Designing a minibinder for an HI0074 family nucleotidyltransferase substrate binding protein from Negativicutes

Target sequence: MQKPLGAKKNREAHDSRLHGMTLEQWKILYRIFSRFQNELLWVKLFGSRARGDYKETSDVDLAIASKEDIRTPMQAALDESQLPYTFDLIDYTNQSNKKLQESIDREGIVLWKTNQEGSPIMAKEQITLKWEEYHKALGRLKIALQKEPDADGIYLDATIQRFEFTFELGWKLLKTILDFEGVEVASPRSAIREAWKMHLIRDAEKWLDMQQKRNLTAHTYNESTAKEIYGLIKNEYIGLLEALDQEMEGKEL

Starting binder sequence: EERIEELIREAARAYEEAHEALMNAFRSSKDEEDKDALMRALERLDKAFFLIIFELKAELRRR

Predicted starting complex, target first:
């Protein structure tokens, strides 16, 4: 059961775990996968955690396919991770047990996959992780916008930095959703374009303007520009960022 | 150094003007294919802006 803040879901009440692991633990696991991204073709979760009949002490059963034999160093990385689980890593590419292969094919959940261009394709669980990061950043930005700017500008600058971070997470969230749907994007503008075509966002004009203002603040900064941007964030852009968050609450993840 | 910083400000102004011109076309268009092409043009504008800023900031560091 996935439980982003405000999400509609029908499974385990109050449980934020995915397949028995916390979202923070998933971030560690994905970092390990990324260390092998040049060799990995895919990673699947199988066994009791994939089926949902696991115990807290159950192994985390992982199968990999890869260009090179990486099972041993990857198993070592998992064992050294300080995650509180026992990982059982199977090399699907060189596995001769057909019954095991059939079980992995039948029940395996894709955690990592490389597209034809060699780039990773985001798994559905990564959408939830990205949304949680976005939601938290949006909350911190909203709190900052409840106060008036200070005279020396330190609070103003901090608020703009929170906006920039929230915007970055917002377009990365869009990219993650698009990757899951098979649509590759490499820039905020392309993420906005494809998200608009997919109806994930409605106000393309305002999103395009917001992107430009973020580009200006990130690369050229002065006090008069900062005050103008703060006004736009407070009066316009926060609504766009909230609308994306609300759209995610309505989606079945 | 001050001249390079002024060039950076000039590049930012040019970027704002080009963006506004493309957005005026975007607002006036009724054709979704035209809107899509304008959004791709905005992406290329961003890339050009980043390359210009990168080069000017690298020059500033050298001086």
């Amino acid at each position: 059961m996935q439980k982003p803040l405000g999400a509609k879901k029908n499974r385990e009440a109050h449980d934020s775990r995915l397949h028995g692991m916390t979202l923070e633990q998933w971030k560690i696991l994905y970092r390990i996968f990324s260390r092998f991204q040049n060799e990995l073709l895919w990673v699947k979760l199988f066994g009791s955690r994939a089926r949902g009949d696991y115990k807290e002490t159950s192994d985390v059963d992982l199968a990999i396919a890869s260009k090179e034999d990486i099972r041993t160093p990857m198993q070592a990385a998992l064992d050294e991770s300080q995650l509180p689980y026992t990982f059982d890593l199977i090399d699907y590419t060189n596995q001769s047990n057909k019954k095991l292969q059939e079980s992995i094919d039948r029940e395996g959940i894709v955690l990592w996959k490389t597209n034809q261009e060699g780039s990773p394709i985001m798994a559905k669980e990564q959408i939830t992780l990205k949304w949680e990061e976005y939601h938290k950043a949006l909350g911190r930005l909203k709190i900052a916008l409840q106060k008036e700017p200070d005279a020396d500008g330190i609070y103003l600058d901090a608020t703009i930095q929170r906006f920039e971070f929230t915007f970055e997470l917002g377009w990365k969230l869009l990219k993650t959703i698009l990757d899951f749907e098979g649509v590759e994007v490499a820039s905020p503008r392309s993420a906005i374009r494809e998200a608009w075509k997919m109806h994930l966002i409605r106000d393309a004009e305002k999103w395009l303007d917001m992107q430009q203002k973020r580009n200006l603040t990130a690369h050229t900064y002065n006090e008069s520009t900062a005050k103008e941007i703060y006004g736009l964030i407070k009066n316009e852009y926060i609504g766009l960022l909230e609308a994306l968050d609300q759209e995610m609450e309505g989606k079945e993840l | 150094e001050e001249r390079i910083e002024e060039l950076i400000r000039e590049a930012a102004r040019a970027y704002e003007e080009a963006h506004e011109a493309l957005m005026n076309a975007f607002r006036s268009s009724k054709d979704e294919e035209d809107k899509d092409a304008l959004m791709r043009a905005l992406e290329r504008l961003d890339k050009a802006f980043f390359l210009i800023i990168f080069e000017l900031k690298a020059e500033l560091r050298r001086r």

The structures and binding effects described here may be plausible, but all are computed, not measured.

What happens to binding when the binder carries L42I? It probably deteriorates sharply. Leu42, on the binder's second helix, packs against the target's Arg189 and Leu208, but with isoleucine no reliable complex is predicted. Branching next to the backbone may suit this spot poorly.

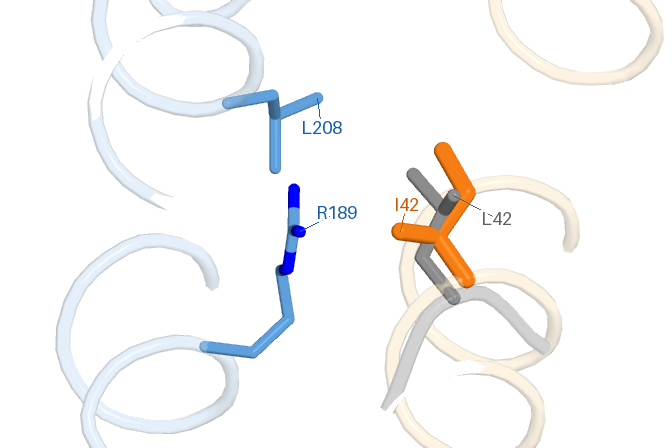
L42I beside the target's Arg189 and Leu208, with the old side chain gray, the new one orange and target residues blue. Dashes in these pictures mark polar contacts in a single prediction; the text follows the consensus of the predictions, so the two can differ.

Which binds more strongly, Y15F or the starting design? The starting design, by a wide predicted margin. Tyr15, on the first helix, lies against the target's Gln212, Asn215 and Leu216, hydrogen-bonding to Asn215 and, through a backbone contact, to Gln212. Phenylalanine leaves the binder's placement uncertain. Since only the hydroxyl is removed, that group seems important.

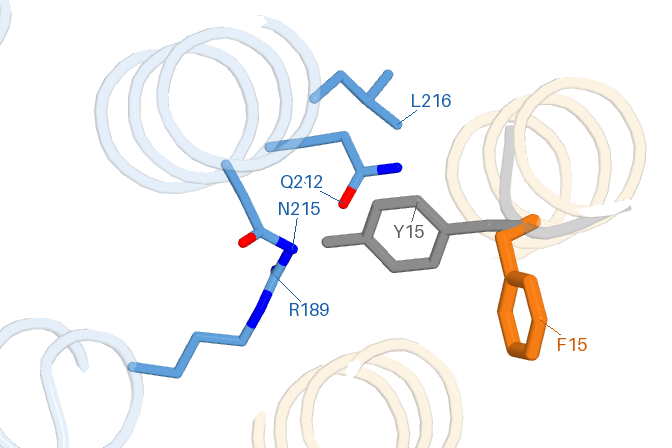
Y15F with the target's Arg189, Gln212, Asn215 and Leu216.

What happens to binding in the H19F variant? It likely stays put. His19, on the first helix, hydrogen-bonds to the target's Arg189 and touches Gln212. Phenylalanine gives up the bond but packs against Arg189, Leu208, Asp209 and Gln212, while the binder's Asp46 gains a hydrogen bond to Gln211. These gains may offset the loss. The change is not kept.

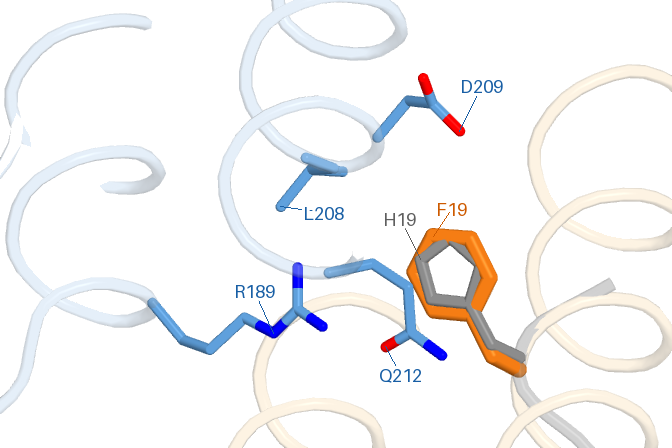
H19F with the target's Arg189, Leu208, Asp209 and Gln212.

How would binding shift if the binder took on H19L? It would likely weaken greatly, and no dependable binding position emerges. Leucine, like phenylalanine, cannot make the hydrogen bond to the target's Arg189, but it also lacks a ring. A flat, aromatic side chain may be what this position needs.

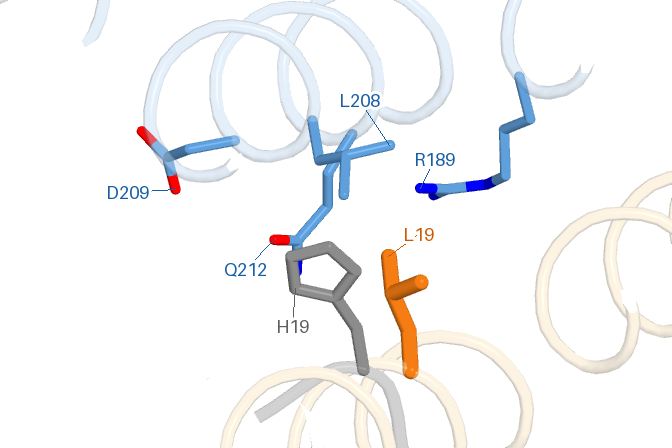
H19L with the target's Arg189, Leu208, Asp209 and Gln212.

What happens to binding with L42M? It probably improves, making this the best design so far. Methionine touches the same target residues as leucine, Arg189 and Leu208, so no new partner explains the gain. Its flexible, unbranched chain may settle between them more easily, which would also fit the poor showing of isoleucine.

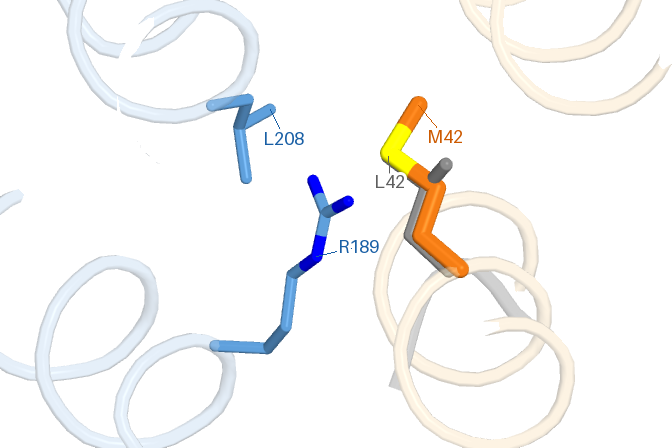
L42M with the target's Arg189 and Leu208.

Which ranks higher once E32Q is added, the variant or the best design so far? The variant is predicted to bind more strongly, and E32Q is carried forward. Glu32, on the second helix, only grazes the target's Trp196, and glutamine grazes Trp196 and Lys197. The binder's Phe26 now packs on Trp196, while its Asp36 loses a salt bridge to Arg193. A neutral residue may let this end sit better against the tryptophan, though the contacts give no firm explanation.

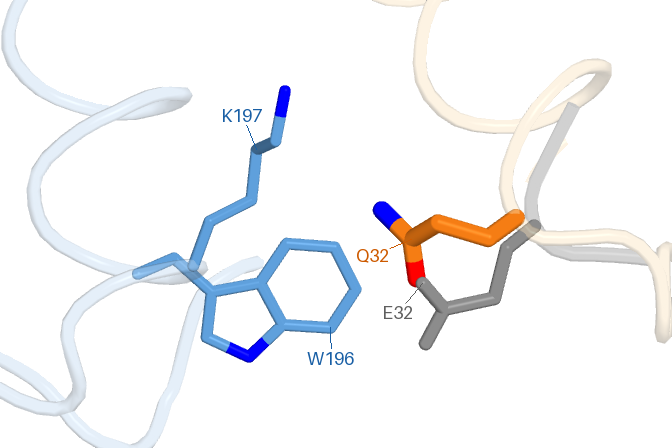
E32Q with the target's Trp196 and Lys197.

What becomes of binding in the Q32L+D46T variant? It likely drops steeply, with no trustworthy arrangement of the two proteins. The binder's Gln32 is peripheral, whereas Asp46, on the second helix, forms a salt bridge with the target's Arg189 and a hydrogen bond with Asn215. Threonine cannot supply that charge, a plausible cause, but neither change is tested alone.

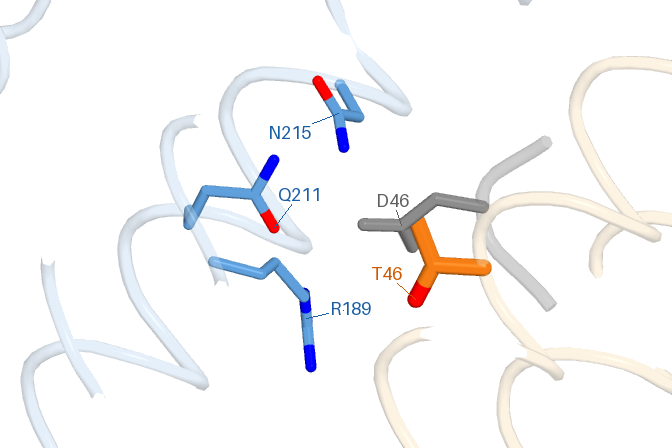
D46T with the target's Arg189, Gln211 and Asn215.

How would binding respond to F26A+E43Q? It would likely be much weaker, and the modelled complex becomes unreliable. The binder's Phe26, on the first helix, covers the target's Trp196, Glu205 and Leu208. Its Glu43, on the second, hydrogen-bonds to Ser187 and rests against Arg189. Alanine removes a large nonpolar surface and glutamine removes a negative charge near arginine, so either or both could be responsible.

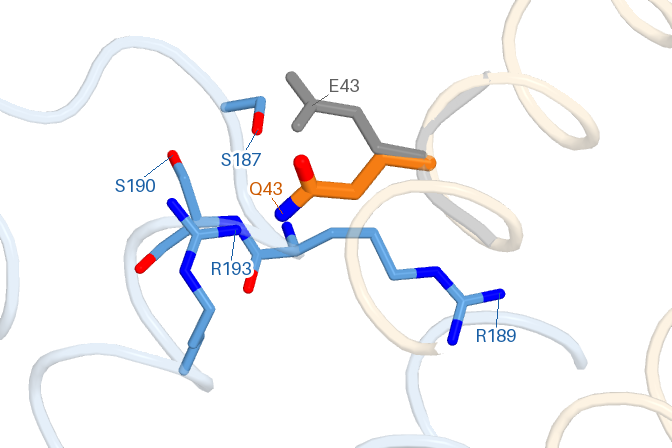
E43Q, with the variant laid onto the earlier design's pose, beside the target's Ser187, Arg189, Ser190 and Arg193.

What happens to binding when the binder carries Y15R? It probably deteriorates badly, leaving no convincing binding mode. Arginine can donate hydrogen bonds, but it lacks the ring that Tyr15 lays against the target's Gln212, Asn215 and Leu216, and it brings positive charge near Arg189. Together with Y15F, this suggests that ring and hydroxyl are both needed.

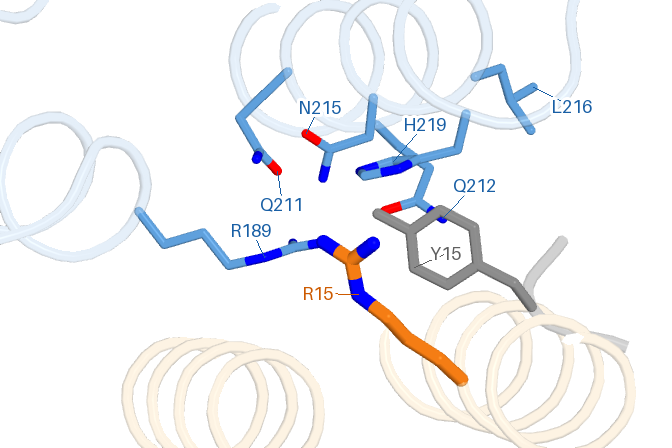
Y15R with the target's Arg189, Gln211, Gln212, Asn215, Leu216 and His219.

Which binds more strongly, E16S+M39I or the best design so far? The variant appears stronger in the prediction, and both changes are kept. On the first helix, Glu16 packs on the target's Leu216, whereas serine hydrogen-bonds to Gln212. On the second, Met39 packs on Arg193, Trp196 and Leu208, and isoleucine trades Trp196 for Arg189. Elsewhere, the binder's Ile53 gains contact with Thr220, Tyr15 loses its backbone hydrogen bond with Gln212, and Asp46 no longer packs on Arg189, though their salt bridge remains. The new bond and the repacking could each help, and the credit cannot be divided.

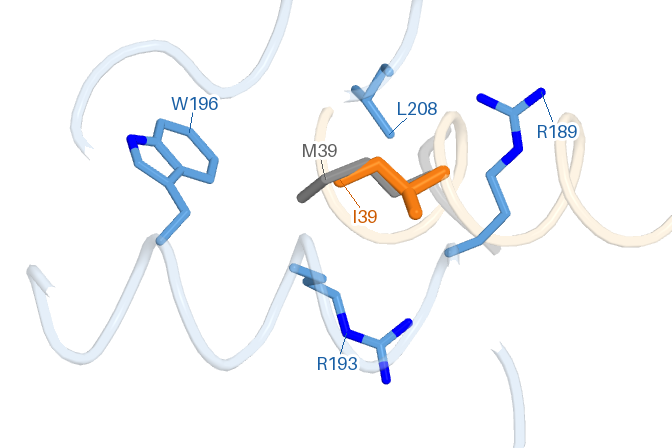
M39I with the target's Arg189, Arg193, Trp196 and Leu208.

What happens to binding in the D31S variant? It likely stays level. Position 31 lies in the loop between the binder's helices, where neither aspartate nor serine makes lasting contact with the target, which probably explains the indifference. The binder's Ile53 slips off Thr220 at no evident cost. Asp31 stays.

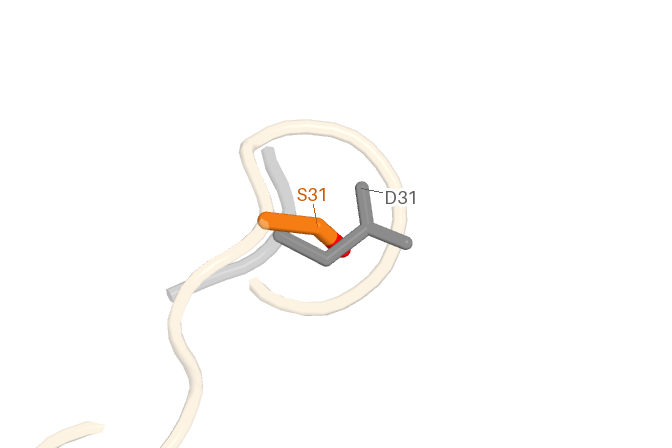
D31S, with no target residue close enough to be drawn.

How would binding shift with M23F+R27W? It would likely weaken greatly, and the binder finds no well-defined position. On the first helix, Met23 packs against the target's Glu205 and Leu208, and Arg27 forms a salt bridge with Glu205. Two bulky rings may crowd this patch, and tryptophan cannot replace the charge pairing, but their separate effects are unknown.

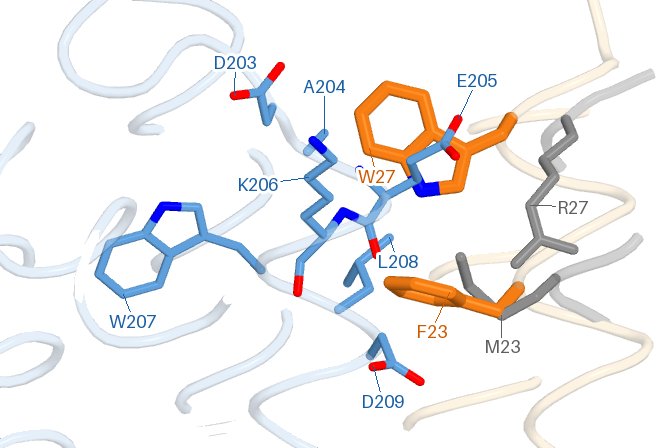
M23F+R27W, with the variant laid onto the earlier design's pose, beside target residues Asp203 through Asp209, including Glu205 and Leu208.

What does F26W do to binding? Binding probably deteriorates. Tryptophan keeps phenylalanine's contacts with the target's Trp196, Glu205 and Leu208 and adds Ala204. However, the binder's Lys35 loses its packing on Trp196, and Met42 its packing on Leu208. The larger ring seems to gain its extra contact at its neighbors' expense, so Phe26 stays.

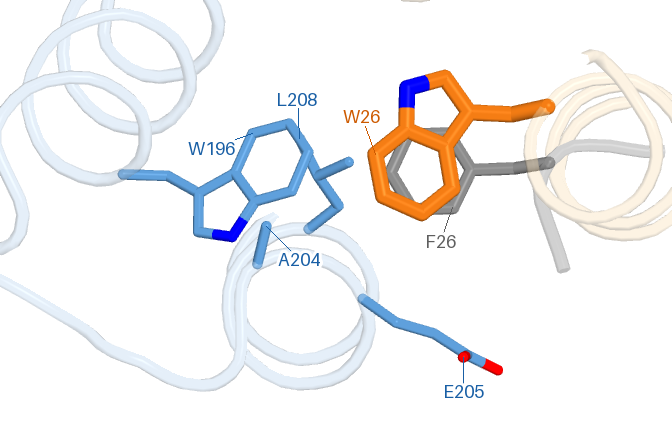
F26W with the target's Trp196, Ala204, Glu205 and Leu208.

Which binds more strongly, R40D or the best design so far? Neither, as they look equivalent in the prediction. Arg40, on the second helix, merely brushes the target's Arg193, while aspartate forms a salt bridge with it. Exposed charge pairs often add little because water competes for both partners, which may be the case here. The change is dropped.

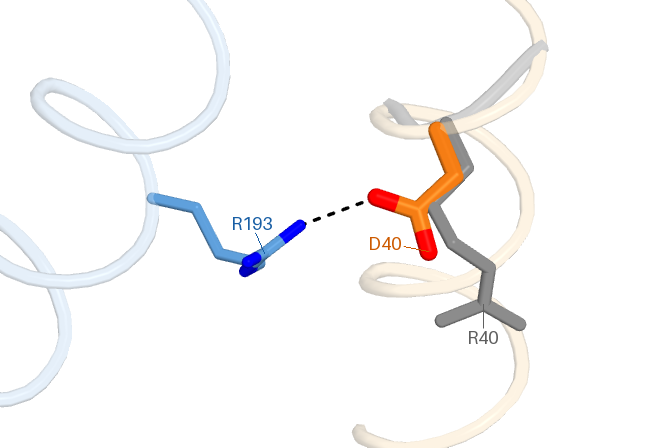
R40D with the target's Arg193.

What happens to binding in the F49Y variant? It likely stays about the same. Phe49, on the second helix, only skims the target's Asn215, Leu216, His219 and Thr220. Tyrosine hydrogen-bonds to Thr220, but the binder's Ile8 and Ile53 both lose their packing on that residue. The exchange seems to be even, and Phe49 remains.

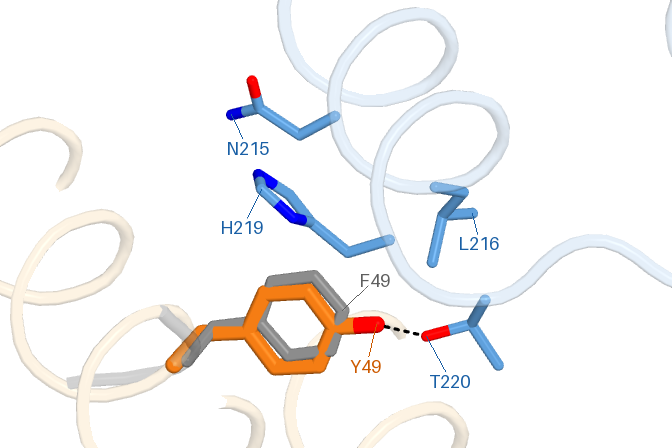
F49Y with the target's Asn215, Leu216, His219 and Thr220.

How would binding shift if the binder took on F50Q+I53V? It would probably not shift. On the second helix, Phe50 packs on the target's Asn215 and His219, and glutamine keeps the His219 contact while hydrogen-bonding to Asn215. Valine touches His219 where Ile53 touched Thr220, and the binder's Asp46 gains a hydrogen bond to Gln211. Polar contacts may make up for the smaller nonpolar surface. Neither change is kept.

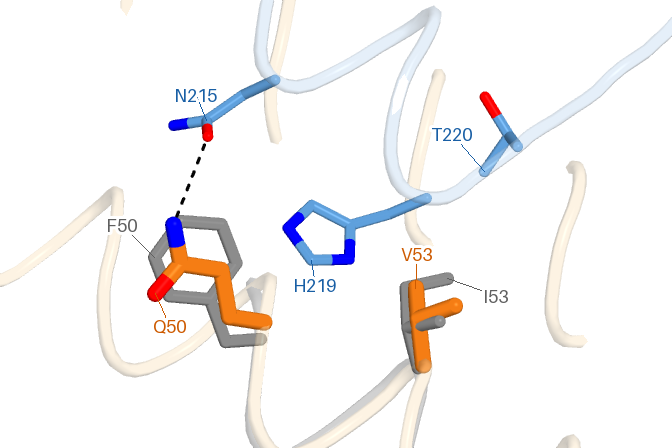
F50Q+I53V with the target's Asn215, His219 and Thr220.

The best design overall carries E16S+E32Q+M39I+L42M. It is predicted to bind far more strongly than the starting design, with a confidently modelled interface.

Final binder sequence: EERIEELIREAARAYSEAHEALMNAFRSSKDQEDKDALIRAMERLDKAFFLIIFELKAELRRR

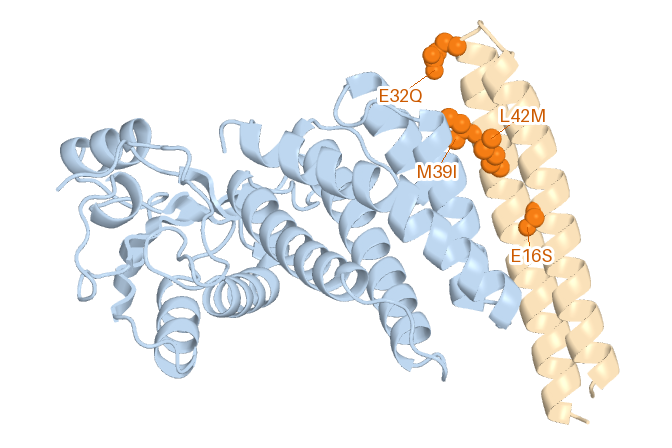
The whole final complex, with the target pale blue, the binder pale orange and the side chains that differ from the start as orange spheres.

On the binder's first helix, the predictions favor tyrosine at 15 against the target's Gln212, Asn215 and Leu216, a histidine or phenylalanine ring at 19 near Arg189, and phenylalanine at 26 against Trp196 and Leu208. On the second, they favor flexible methionine at 42 against Arg189 and Leu208, and neutral glutamine over glutamate at 32. Serine at 16 and isoleucine at 39 are favored as a pair. Paired changes also suggest, less firmly, keeping the binder's Asp46 and Glu43 near the target's Arg189, and its Met23 and Arg27 against Glu205.

The predictions argue against phenylalanine or arginine at 15, leucine at 19, isoleucine at 42 and tryptophan at 26. Binder positions 31, 40, 49, 50 and 53 tolerate the changes tried, but a new hydrogen bond or salt bridge at these edges brings no predicted gain.